The site on this JAB domain-containing protein from Vibrio posed a mixed chemical problem: a binder had to cover nonpolar and aromatic side chains on the strands while accommodating exposed backbone and a strongly acidic loop. All structures and effects described here came from computation, and none was measured experimentally.

Target sequence: MFEQEAMREHPNECCAIVYNDKLHITKNAATDKRAAFLIPRLKMLEAYKSNTGLQRVIHSHTMTNEQPSEQDLQGMRSTNCPWSIYSTMTKAWYHSDEDENEGIFPR

Starting antibody Fv: VH: QVQLVESGGGLVQPGRSLRLSCAASGFTFFIFGMHWVRQVPGKGLEWVSGIKAFSGKTVYADFVKGRFTIARDNAKNSLFLQMNSLRAEDTALYYCAKLSYIGNSLRYVMDVWGQGTTVTVSS VL: AIQMTQSPSSLSASVGDRVTITCRTSQTVGSSLNWYQQKPGKAPKLLIYDASNLQSGVPSRFSGSGYGTDFTLTISSLQPEDFATYFCQQSYKLPYAFGQGTKVEIK

Binder residues carry the prefix H: (heavy chain) or L: (light chain), and target residues carry none. Numbering is sequential along each chain. Each round tested a change against the baseline, the best design up to that point.

In the first round, the predicted outcome of H:F32G, in CDR-H1, was a loss of target engagement. The ring had rested against Asp21 and Gln55, whereas glycine made no lasting contact. The pose shifted, and although H:Ser100 gained hydrogen bonds to both residues, these apparently did not replace the aromatic packing.

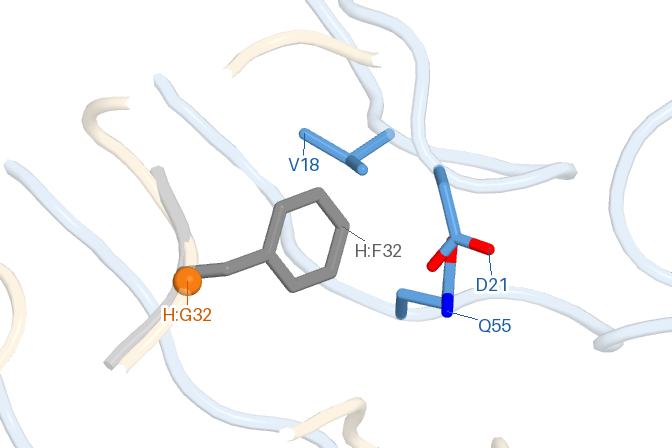
H:F32G beside Val18, Asp21 and Gln55, with the old side chain gray, the new one orange and target residues blue. Each close-up shows one of several predicted models, with close polar atoms joined by dashes; a bond that most other predictions lack is treated as absent in the text.

After H:T28A, also in CDR-H1, predicted affinity fell below the baseline. Alanine kept the main-chain hydrogen bond with Asp21 but lost threonine's packing against Lys22 and Leu23 and its bond to the Leu23 backbone, which requires the hydroxyl.

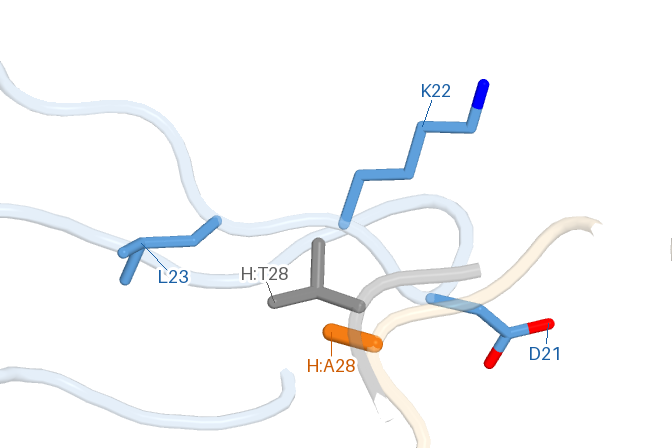
H:T28A beside Asp21, Lys22 and Leu23.

With L:Y96F, in CDR-L3, the binder was expected to bind about as tightly, and the baseline stood. Tyrosine had only grazed Glu102 and Gly103, and phenylalanine made no persistent contact. H:Tyr108 also lost its hold on Gly103, at little apparent cost.

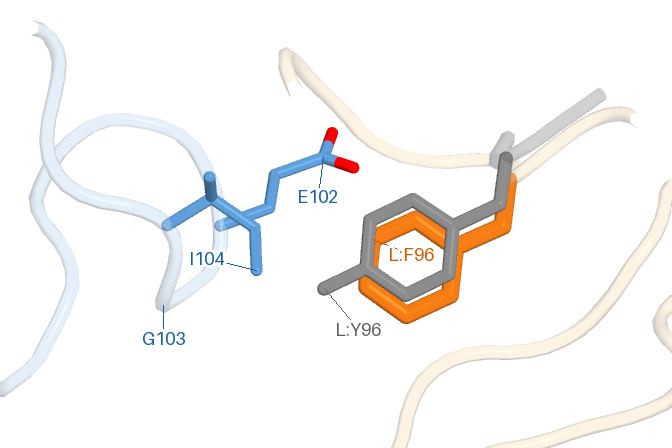
L:Y96F beside Glu102, Gly103 and Ile104.

H:I31Q, in CDR-H1, sharply reduced predicted binding. Isoleucine had lain against Val18 and Leu23, while glutamine retained only Val18. A polar amide was probably costly to bury on this hydrophobic patch.

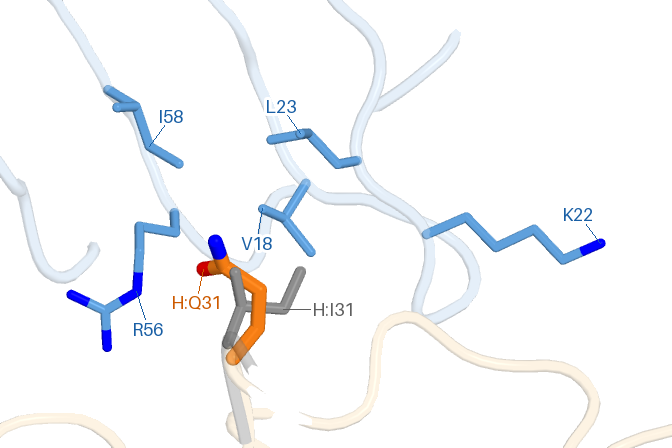
H:I31Q beside Val18, Lys22, Leu23, Arg56 and Ile58.

The modelled interface after H:I31V was plausibly more stable, and this design became the baseline. Valine also kept Val18 and gave up Leu23, so that loss alone could not account for the glutamine result. H:Phe32 now reached Val18 and H:Leu106 reached Asn80, suggesting that a smaller, still nonpolar side chain let the surrounding loops settle closer.

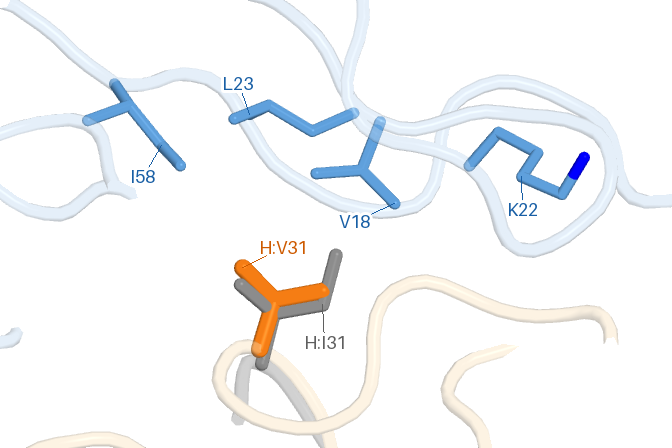
H:I31V beside Val18, Lys22, Leu23 and Ile58.

For L:Y96W, the predicted outcome was essentially no change, and tyrosine stayed. In the new baseline it hydrogen-bonded to the Glu102 backbone, whereas tryptophan had no stable partner. Nearby contacts with Gly103, Ile104 and Phe105 lapsed, and H:Tyr108 met Pro106. As with phenylalanine, the hydroxyl appeared dispensable.

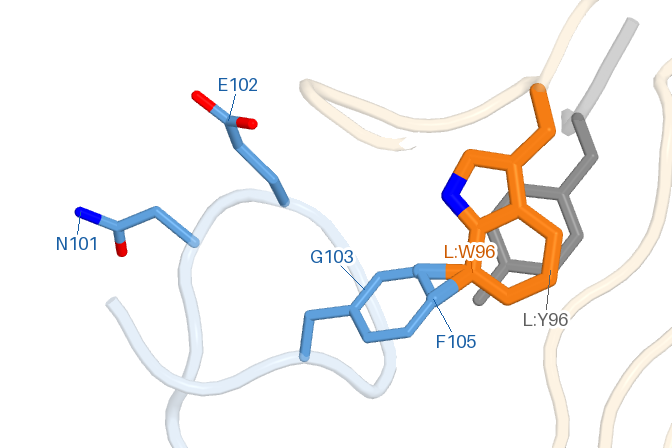
L:Y96W beside Asn101, Glu102, Gly103 and Phe105.

After H:K57S, in CDR-H2, the binder showed a predicted gain in affinity, and the change joined H:I31V in the baseline. Lysine had lain against Glu98 without forming a salt bridge, and serine only brushed it. The contacts did not explain the gain, though avoiding confinement of a long, charged side chain may have helped.

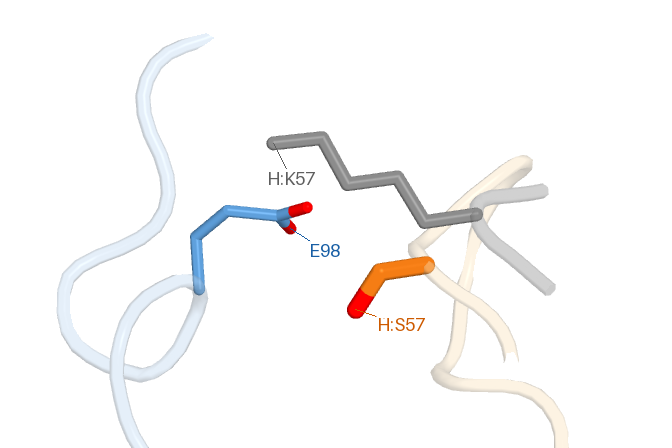
H:K57S beside Glu98.

With H:Y108F, in CDR-H3, the binder was expected to bind less tightly. Tyrosine's hydrogen bond to Asp97 gave way to packing against Pro82, Asp97 and Phe105. Despite this, and a new bond from the H:Ser105 backbone to Arg107, leaving the carboxylate against a nonpolar ring was probably unfavorable.

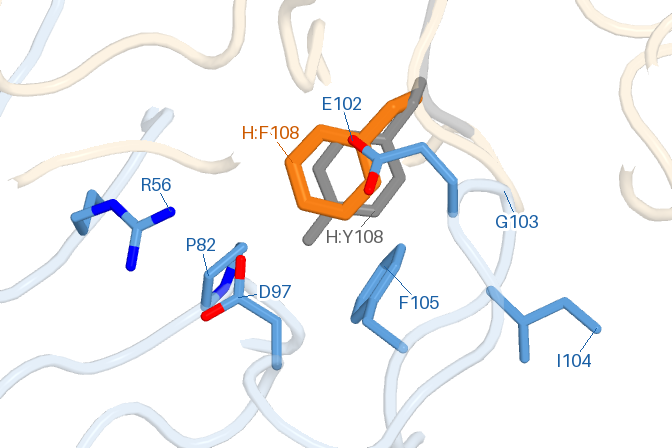
H:Y108F beside Pro82, Asp97 and Phe105.

L:S56E, in CDR-L2, left predicted binding much as it was and was not retained. Glutamate turned serine's glancing approach to Asn51 into a packing contact, but formed no hydrogen bond or salt bridge.

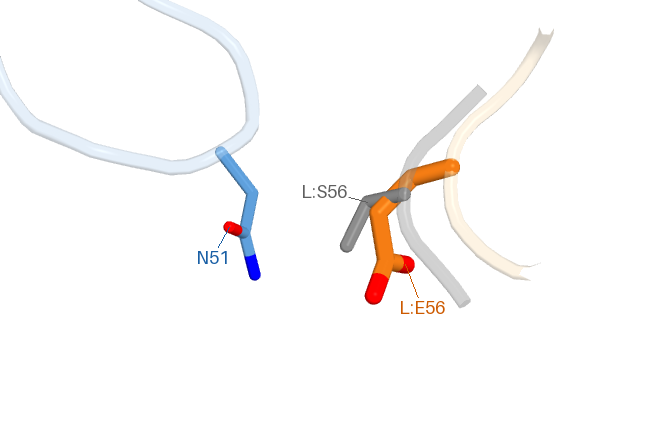
L:S56E beside Asn51.

The modelled interface after L:S91N, in CDR-L3, was plausibly less stable. Serine had skimmed Gly103 and Ile104, asparagine skimmed only Gly103, and H:Ile102 gained contact with Thr52. These small differences offered no clear explanation, although the larger amide may have fitted poorly.

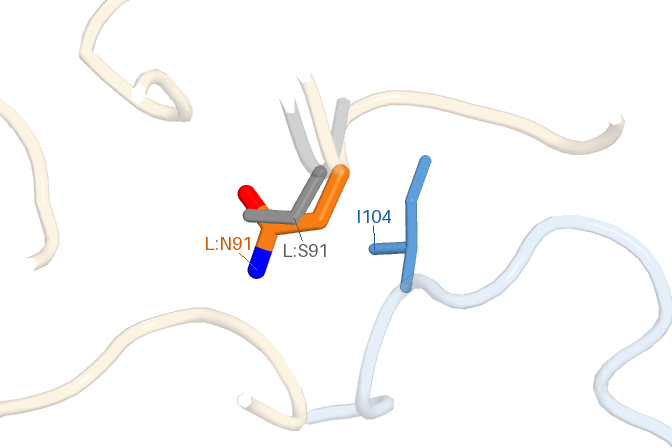
L:S91N beside Ile104.

The computed outcome of H:T28G was weaker engagement. Like alanine, glycine preserved the main-chain bond with Asp21 while surrendering the contacts with Lys22 and Leu23. Together, these variants suggested that the threonine side chain contributed beyond what its backbone supplied.

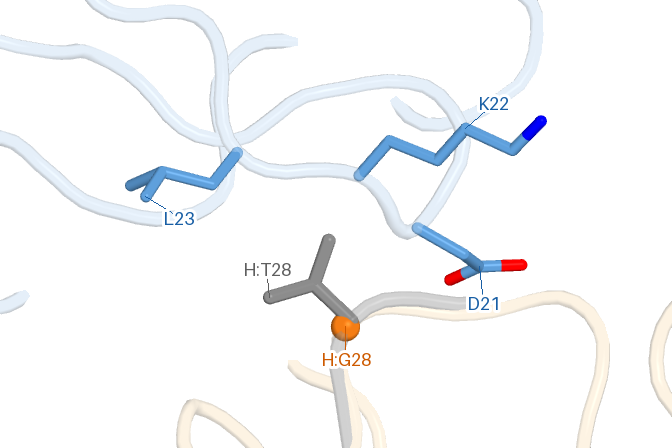
H:T28G beside Asp21, Lys22 and Leu23.

After H:Y108N, predicted affinity dropped far below the baseline. The shorter asparagine lost the Asp97 hydrogen bond and found no steady replacement. H:Tyr101 also let go of Gln55, Cys81 and the Asn80 backbone, so the disturbance extended along CDR-H3.

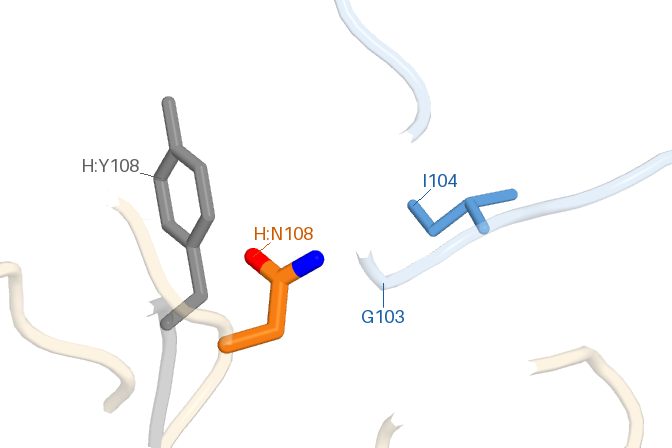
H:Y108N beside Gly103 and Ile104, with the old binder superimposed on the new pose.

With H:F54W, in CDR-H2, weaker binding was expected. Tryptophan kept phenylalanine's contacts with Arg56, Ser84, Trp93 and His95 and added Ile58. However, H:Phe30 lost Leu23 and H:Phe32 lost Val18, suggesting that the bulkier ring was accommodated at the expense of CDR-H1.

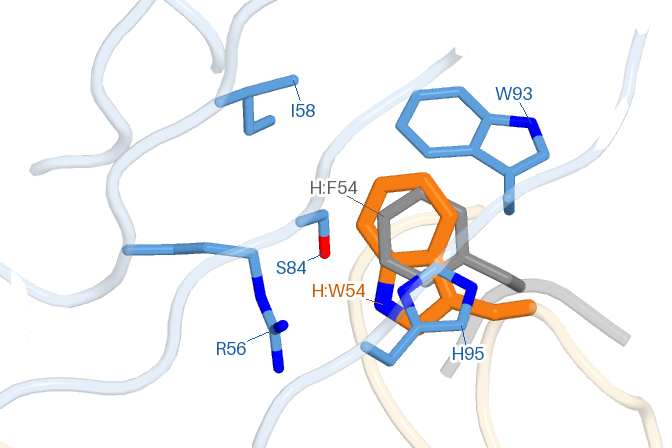
H:F54W beside Arg56, Ile58, Ser84, Trp93 and His95.

H:I51V, in CDR-H2, had no appreciable effect on predicted binding, and the baseline was kept. Isoleucine had no sustained target contact and valine only marginally approached Glu102, consistent with a position outside the working interface.

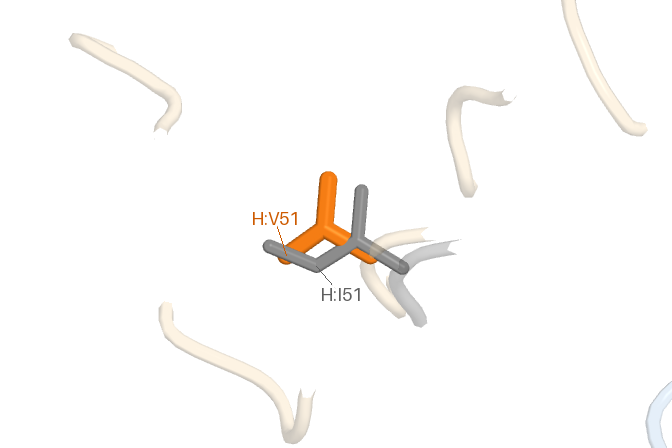
H:I51V, with no target residue close enough to be drawn.

After H:F27E, in CDR-H1, the modelled interface was plausibly less stable. Phenylalanine had covered Asp21, whereas glutamate lay against Met1, perhaps repelled by the aspartate. H:Thr28 traded its main-chain bond with Asp21 for a side-chain one and lost its bond to Leu23, while H:Phe32 left Val18. A new backbone bond between H:Tyr108 and Gly103 evidently did not compensate.

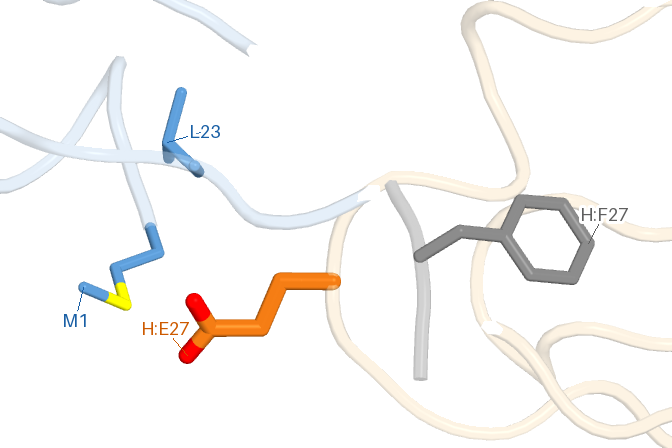
H:F27E beside Met1 and Leu23, with the old binder superimposed on the new pose.

The predicted outcome of H:Y108A was roughly unchanged engagement, and it was not adopted. Alanine made no lasting contact, but H:Tyr101 left Gln55 and the Asn80 backbone and took over the hydrogen bond to Asp97. The H:Asn104 backbone bonded to Asn80 and H:Leu106 met Cys81, so rearrangement of the loop may have offset the missing ring.

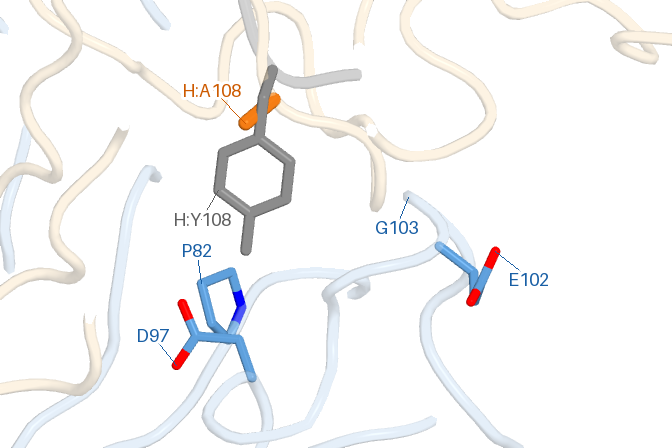
H:Y108A beside Pro82, Asp97, Glu102 and Gly103.

After H:Y108R, predicted affinity was on a par with the baseline, which again stood. Arginine exchanged the Asp97 bond for a salt bridge with Glu100 and contact with Phe105. H:Tyr101 lost the same contacts as in the asparagine variant, but here it bonded to Asp97. Across the changes at this position, the predictions held when either tyrosine bonded to Asp97 and fell when neither did, suggesting that this carboxylate needed a partner.

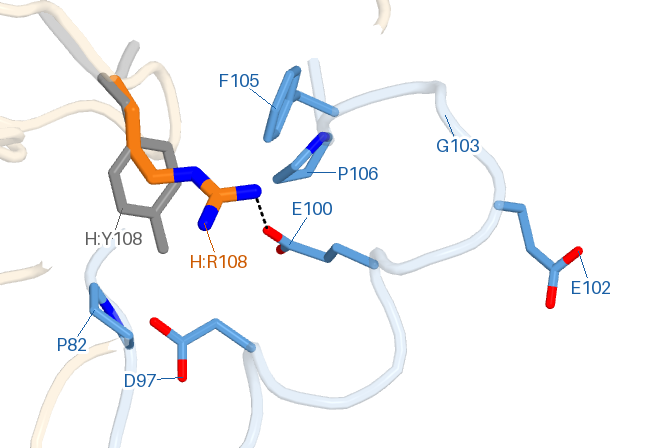
H:Y108R beside Pro82, Asp97, Glu100 and Phe105.

The best design overall carried H:I31V and H:K57S. It was predicted to bind better than the starting Fv, and its interface was modelled with confidence.

Final sequence: VH: QVQLVESGGGLVQPGRSLRLSCAASGFTFFVFGMHWVRQVPGKGLEWVSGIKAFSGSTVYADFVKGRFTIARDNAKNSLFLQMNSLRAEDTALYYCAKLSYIGNSLRYVMDVWGQGTTVTVSS VL: AIQMTQSPSSLSASVGDRVTITCRTSQTVGSSLNWYQQKPGKAPKLLIYDASNLQSGVPSRFSGSGYGTDFTLTISSLQPEDFATYFCQQSYKLPYAFGQGTKVEIK

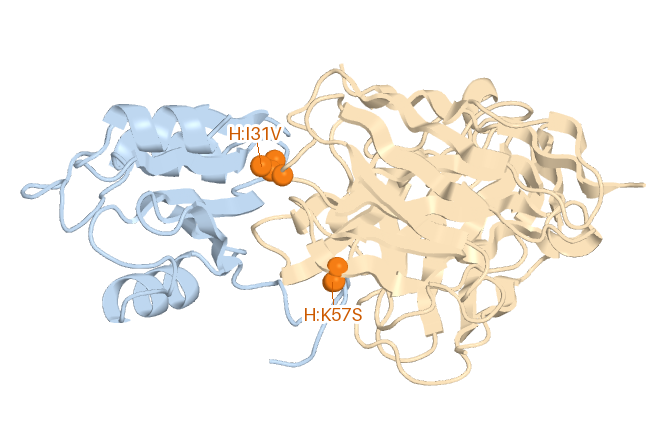
The final complex, with the target pale blue, the binder pale orange and the side chains that differ from the start as orange spheres.

The predictions favored an interface carried mainly by the heavy chain. Around Val18, Asp21, Leu23 and Gln55, they favored aromatic rings at H:27 and H:32, a small hydrophobic residue at H:31, and threonine at H:28 to pack and hydrogen-bond along the strand. Phenylalanine at H:54 suited the surface around Trp93 and His95. Toward the acidic loop, they favored serine over lysine at H:57 and a hydrogen-bond donor for Asp97, supplied by H:Tyr108 or, after rearrangement, H:Tyr101. The H:Lys98 salt bridge with Asp21 and the H:Lys52 bonds to the loop backbone were present in the final model but were not tested.

The predictions disfavored glutamate at H:27, glutamine at H:31, truncation at H:28 or H:32, extra bulk at H:54 or L:91, and leaving Asp97 without its donor. The changes tried at H:51, L:56 and L:96 made little difference.